Designing a minibinder against the growth inhibitor PemK

The site on PemK, a growth inhibitor from Pseudomonadota, posed a problem of mixed chemistry. Valines on its strands and leucine and isoleucine on an adjoining helix made a largely nonpolar surface, but lysine, asparagine and glutamates lay along the same helix and the loop after it. A binder, here a helical protein of 66 residues, had to cover the hydrocarbon while accommodating those polar groups.

Target sequence: MATYPTPIPGLVLRYTYLWKSEFDEGKVDGRKHRPCVVVVCVEDVDGHKVVTVAPITHTPPEDSSRAIELTPATRRRLGLDEEKNWIIATEVNSFDWPGPDLVLTSRQQYAYGELPAVVFNALKEKILREGEKLKVVGRT

Starting binder sequence: NEKEIKKIAKEAKPIIENAKKGKYSEKEKKEAVKEFVKIAKKHLKKPPPEALKILILLVKHLILTN

All structures and outcomes described here were predicted computationally, and none has been tested at the bench.

The starting binder relied mainly on its third helix. Its Leu58 sat among target Val39, Val40, Lys124, Ile127 and Leu128. Binder Ile54 and Leu57 faced the target's strands, Leu55 and Val59 faced its helix, and His61 and Thr65 hydrogen-bonded to target Lys124. Each design was made from, and compared with, the best one so far, called the reference.

The first design changed leucine 55 to histidine and histidine 61 to tryptophan, and it scored far below the reference. Binder Leu55 had rested against target Ile127, Leu128 and Gly131, while His61 had fitted beside target Pro9, Phe120 and Lys124. The mutant could not be placed reliably. A polar ring on a greasy patch could have been responsible, as could a bulky indole replacing a hydrogen-bonding histidine.

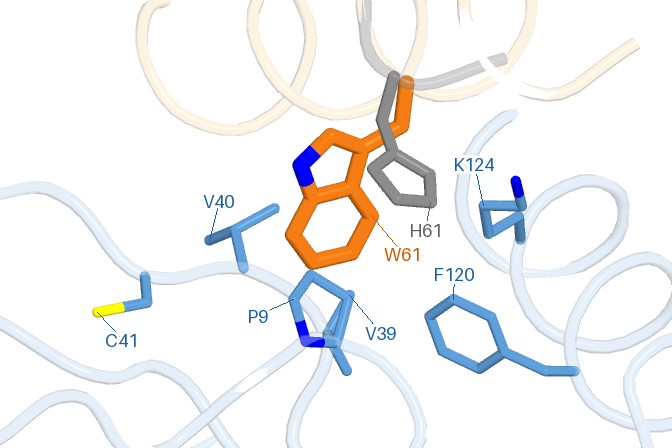
Histidine 61 to tryptophan is overlaid on the reference pose, with the old side chain gray, the new one orange, and target residues including Pro9, Phe120 and Lys124 blue. Here and below, any dashes link polar atoms that lie close in one sampled model; the discussion ignores those that don't recur across predictions.

With isoleucine 54 to asparagine and leucine 55 to isoleucine, computed binding went down sharply. Binder Ile54 had covered target Thr52 and Val136, where an amide would probably shed water for little return. Isoleucine at 55 kept the hydrocarbon but moved its branch toward the backbone. No dependable complex emerged, and the two effects could not be separated.

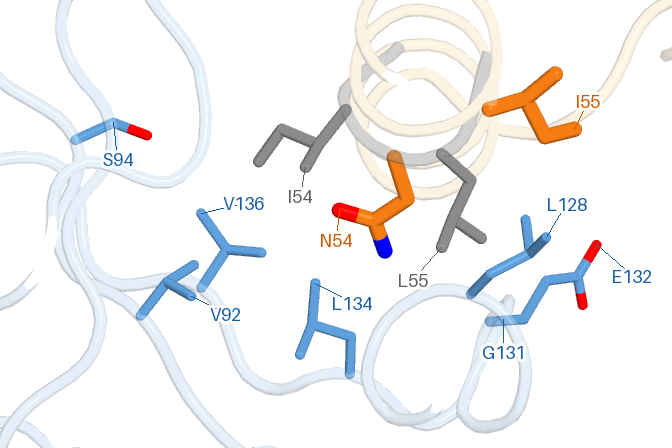
Isoleucine 54 to asparagine and leucine 55 to isoleucine appear with target Leu128, Gly131 and Val136.

Leucine 58 to phenylalanine, made alone, was far inferior by the score. The leucine had bridged the target's strand and helix at the center of the interface, and without it the binder found no convincing position. Since phenylalanine is also hydrophobic, the likely difficulty was fitting a broad, rigid ring into that space.

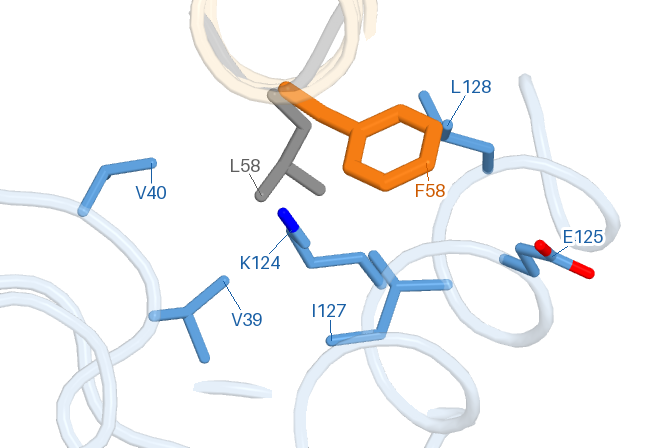
Leucine 58 to phenylalanine is superimposed on the reference pose among target Val39, Val40, Ile127 and Leu128.

Glutamate 2 to tyrosine, together with lysine 60 to isoleucine, scored above the reference, and both mutations were carried forward. Binder Glu2, in the N-terminal loop, had held its negative charge close to target Glu132. Tyrosine kept the contact without the charge, plausibly relieving repulsion. Position 60 made no lasting contact with the target before or after, although an indirect contribution could not be excluded.

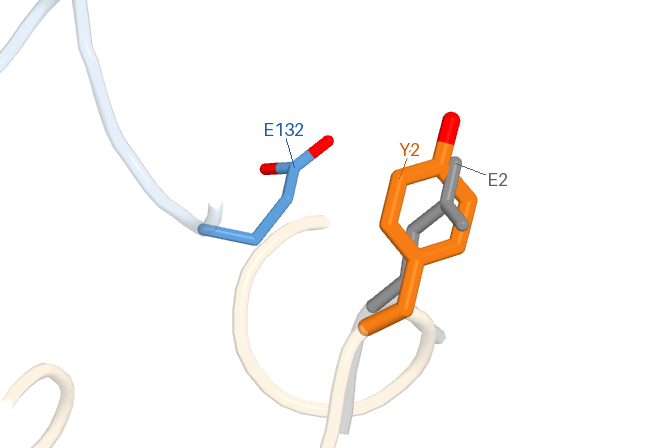
Glutamate 2 to tyrosine is shown beside target Glu132.

Changing leucine 58 to tyrosine and histidine 61 to tyrosine was expected to hurt greatly. The prediction settled on no clear arrangement. At 58, tyrosine would have brought a ring and a hydroxyl toward target Val40 and Ile127, and at 61 its longer reach may not have suited the hydrogen bond to target Lys124.

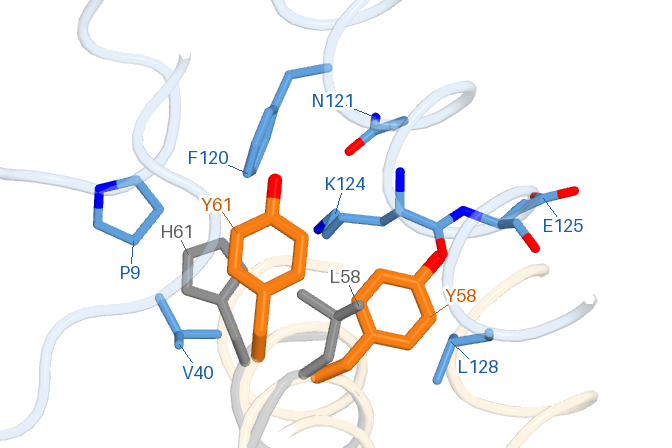
Leucine 58 to tyrosine and histidine 61 to tyrosine are overlaid on the reference pose near target Pro9, Val40 and Lys124.

Valine 59 to methionine with histidine 61 to tryptophan also scored far below the reference. Binder Val59 had supplied a compact contact with target Leu128, and the new side chains could not be located with confidence. Tryptophan 61 was again a suspect, though the longer methionine might also have crowded the target helix.

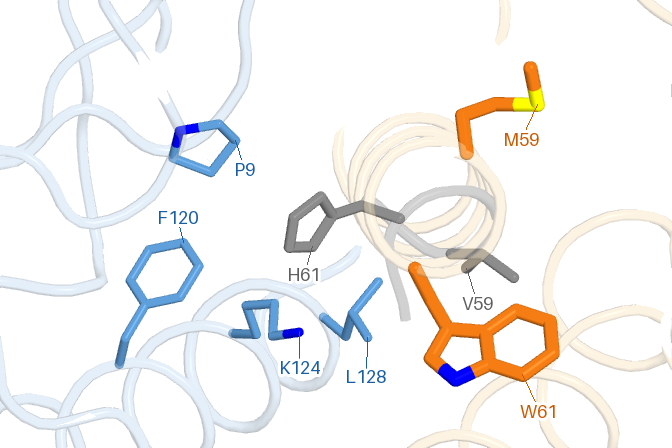
Valine 59 to methionine and histidine 61 to tryptophan are laid over the reference pose with target Pro9, Phe120, Lys124 and Leu128.

Computed binding fell steeply when leucine 55 to isoleucine was combined with leucine 58 to tyrosine. Both leucines had touched target Ile127 and Leu128, so this design reshaped neighboring parts of one nonpolar surface, and it gave no trustworthy pose. The earlier phenylalanine result suggested that the ring at 58 could have been enough to explain the loss.

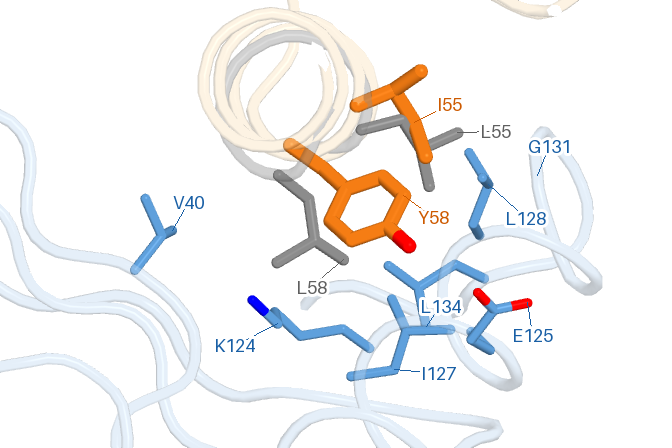
Leucine 55 to isoleucine and leucine 58 to tyrosine are drawn with target Val40, Ile127, Leu128 and Gly131.

The next design, isoleucine 54 to arginine with leucine 62 to phenylalanine, was greatly inferior by the score. Its binding mode was unresolved. Arginine would have put a long, charged chain where isoleucine had met target Thr52 and Val136, a probable mismatch. Binder Leu62 had only grazed target Lys124 and Leu128, but a ring there may have added to the trouble.

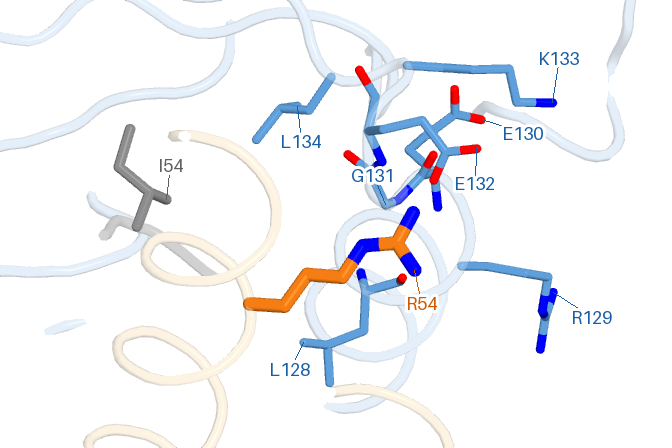
Isoleucine 54 to arginine is overlaid on the reference pose alongside target Leu128 through Leu134.

Returning tyrosine 2 to glutamate while changing isoleucine 54 to serine sent computed binding far down. No reliable complex was predicted. The reversion presumably restored the repulsion with target Glu132, while small, polar serine offered little to replace isoleucine's packing against the target's strands.

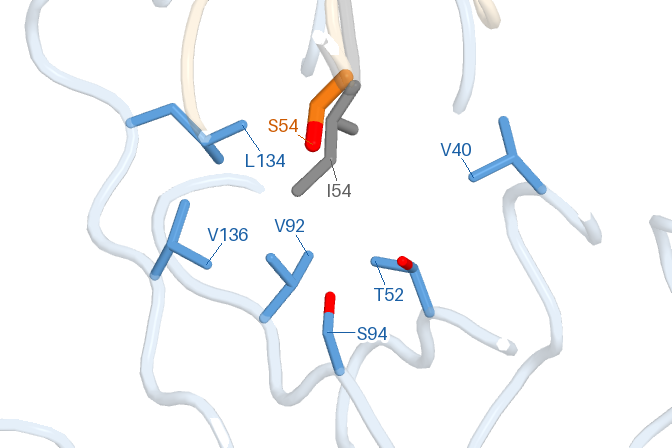
Isoleucine 54 to serine is superimposed on the reference pose near target Val40, Thr52 and Val136.

Lysine 20 to tyrosine, paired with isoleucine 54 to methionine, scored far below the reference. Binder Lys20, on the first helix, had made only glancing contact with target Glu125. Methionine preserved the nonpolar character of 54 but traded a compact, branched shape for a flexible one. With the binder's placement uncertain, the contacts could not show which mutation mattered.

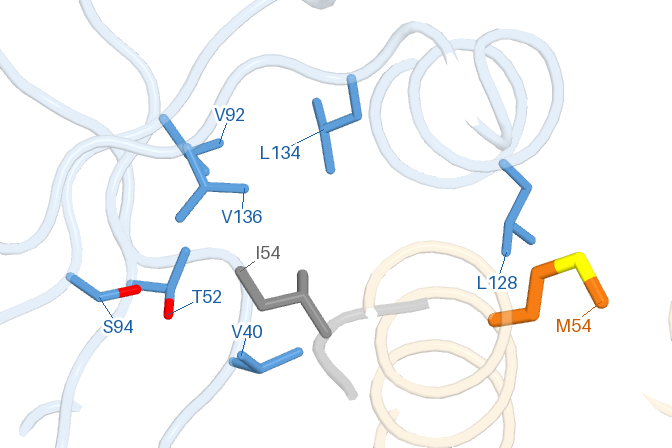
Isoleucine 54 to methionine is laid over the reference pose with target Thr52, Leu134 and Val136.

Isoleucine 54 to methionine with histidine 61 to arginine was inferior by the score. The binder adopted a different pose, in which Met54 had no persistent partner and Arg61 lay against target Leu128. The histidine's contacts with target Pro9, Phe120 and Lys124 were gone. A positive charge may have been unwelcome beside that lysine, but either mutation could have driven the shift.

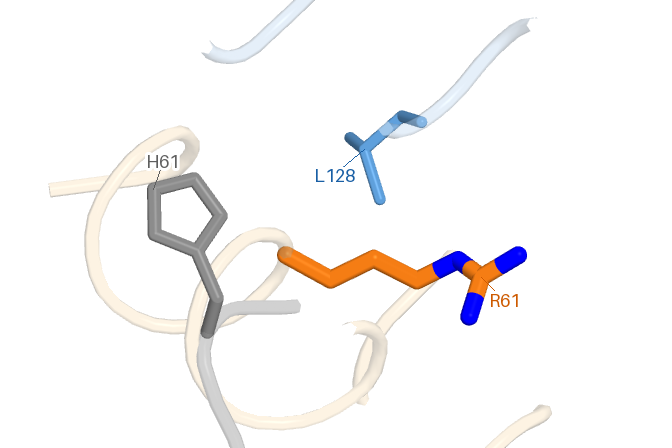
Histidine 61 to arginine is shown with target Leu128, the old binder being overlaid on the new pose.

Computed binding went up with alanine 9 to leucine and lysine 20 to phenylalanine, and this design became the reference. Binder Phe20 lay against target Glu125 and Leu128, where lysine had only brushed the glutamate. Leu9 just reached target Leu128 and Gly131, whereas alanine had made no consistent contact. Elsewhere, binder Lys6 gained a salt bridge to target Glu132, and His61 lost its packing against target Lys124. Together the mutations seemed to engage the first helix more fully alongside the third.

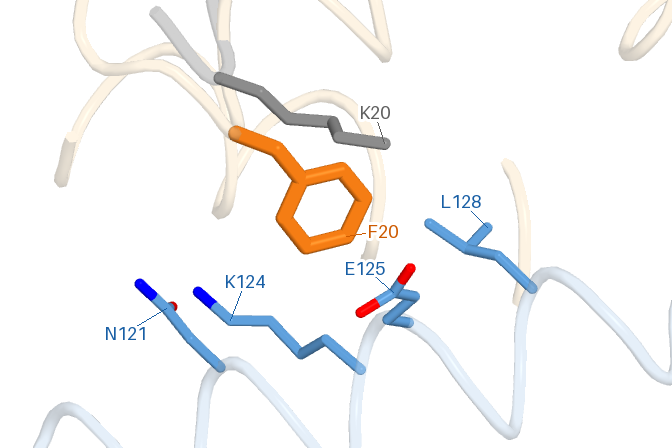
Lysine 20 to phenylalanine appears with target Asn121, Lys124, Glu125 and Leu128.

Leucine 62 to valine, on its own, was superior by the score and was kept in the new reference. Leucine had skimmed target Asn121, Lys124 and Leu128, whereas valine settled against Lys124. Binder Phe20 also extended its contacts to target Asn121 and Lys124. The shorter side chain probably made room for the ring to lie more fully along the target helix.

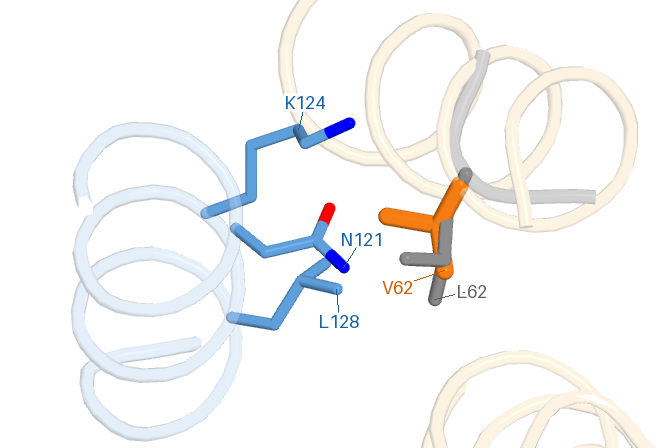
Leucine 62 to valine is drawn beside target Asn121, Lys124 and Leu128.

Isoleucine 54 to threonine scored below this reference. Isoleucine had been touching target Val40, Thr52 and Val136, and threonine exchanged those partners for Leu134. Both side chains branch at the beta carbon, so this single mutation suggested that branching was insufficient without enough nonpolar surface.

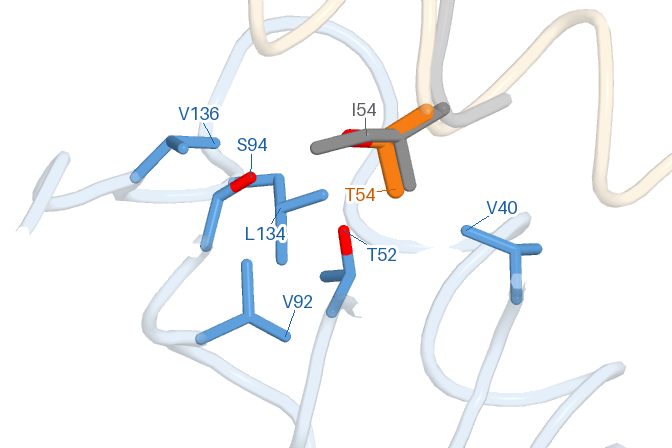
Isoleucine 54 to threonine is shown among target Val40, Thr52, Leu134 and Val136.

Valine 37 to leucine with isoleucine 54 to valine left computed binding about the same, and neither was adopted. Position 37, on the binder's second helix, had no regular target contact in either form. Val54 kept target Thr52 and gained Leu134 while giving up Val40 and Val136. Valine is nearly threonine's shape, with a methyl in place of the hydroxyl, which pointed to polarity as threonine's drawback, provided Leu37 was not compensating.

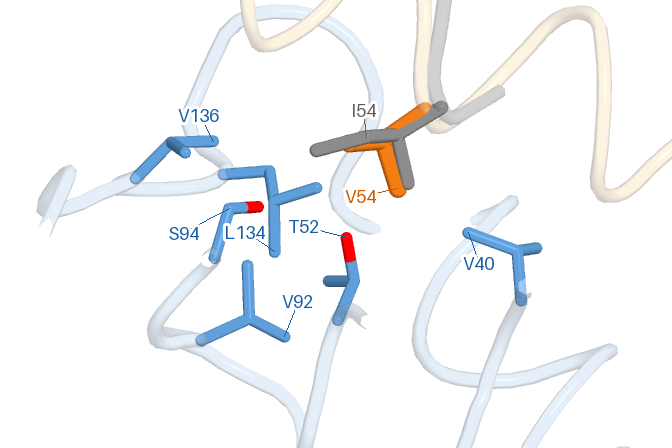
Isoleucine 54 to valine appears with target Val40, Thr52, Leu134 and Val136.

Isoleucine 16 to leucine with histidine 61 to tyrosine was expected to hurt severely. Binder Leu16 made firmer contact with target Leu128 than isoleucine had. Tyr61 still touched target Pro9 and Lys124 but lacked histidine's hydrogen bond to the lysine, and binder Thr65 lost its bond to that residue too. Binder Phe20 and Leu57 also parted from target Asn121 and Val40, respectively. The larger ring may have disturbed this end of the interface, though it was not tested alone.

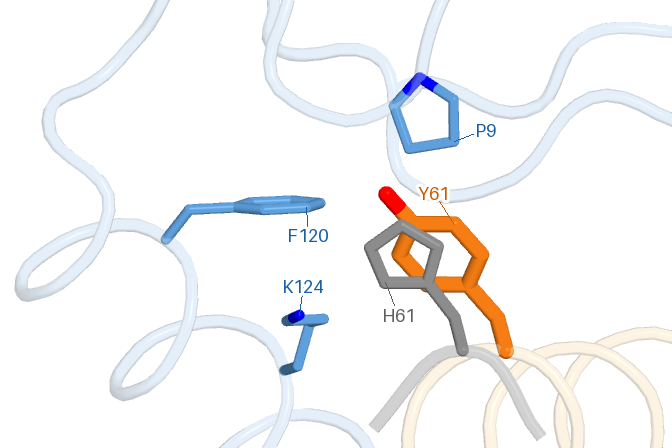
Histidine 61 to tyrosine is drawn with target Pro9, Phe120 and Lys124.

The single mutation phenylalanine 20 to histidine scored far below the reference. Phenylalanine had spanned target Asn121, Lys124, Glu125 and Leu128. Histidine retained only Glu125, to which it formed a hydrogen bond, and binder Asn66 lost its hydrogen bond to target Asn121. The new polar interaction apparently could not replace broad packing over Leu128 and the carbon portions of its polar neighbors.

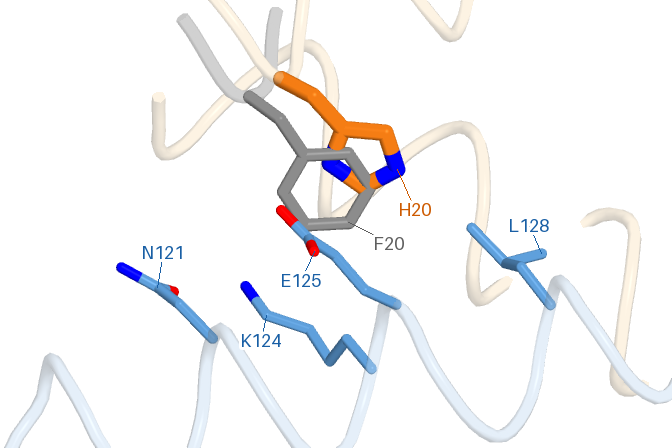
Phenylalanine 20 to histidine is shown against target Asn121, Lys124, Glu125 and Leu128.

Glutamate 50 to methionine scored about level with the reference and was not retained. On the binder's third helix, methionine turned a marginal contact with target Val136 into steady packing. The contacts did not explain why this brought no benefit, though the cost of ordering a flexible chain at the rim may have offset it.

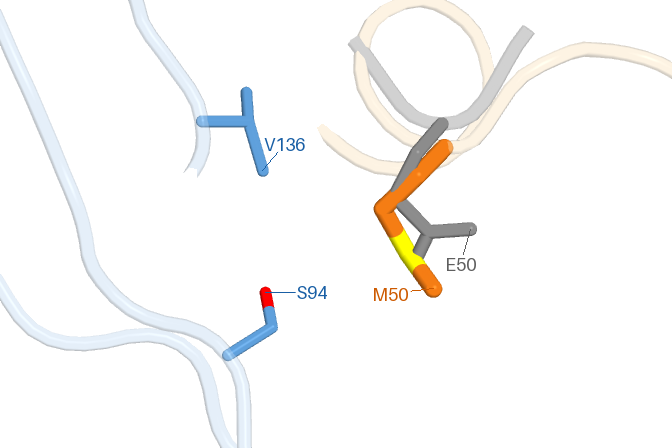
Glutamate 50 to methionine appears beside target Ser94 and Val136.

The best design overall was the one completed by leucine 62 to valine. It also carried glutamate 2 to tyrosine, alanine 9 to leucine, lysine 20 to phenylalanine and lysine 60 to isoleucine. It scored far above the start, and its interface was predicted with confidence.

Final binder sequence: NYKEIKKILKEAKPIIENAFKGKYSEKEKKEAVKEFVKIAKKHLKKPPPEALKILILLVIHVILTN

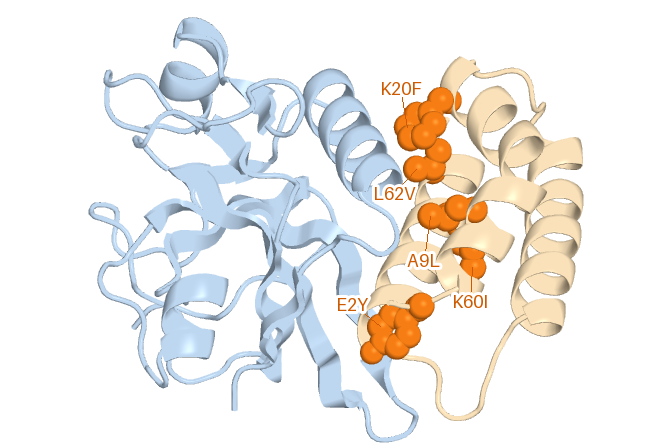
The whole final complex is shown with the target pale blue, the binder pale orange and the side chains that differ from the start as orange spheres.

Against this site, the predictions favored an aliphatic face on the binder's third helix, with leucine at 58 between the target's strand and helix and a compact, branched hydrocarbon, isoleucine or probably valine, at 54. Binder Leu55, Leu57 and Val59 completed that face, although none was varied alone. Rings at 58 and polar residues at 54 were disfavored, as were the designs with long side chains at 54. Binder His61 and Thr65 supplied hydrogen bonds to target Lys124, and every design replacing the histidine scored lower, always with another mutation present.

Around that core, the predictions favored phenylalanine over histidine at binder position 20, lying along the target helix, and valine over leucine at 62, apparently leaving it room. Near target Glu132, they favored designs with a neutral residue at binder position 2 and a salt bridge from Lys6, suggesting that an acidic side chain there is best avoided.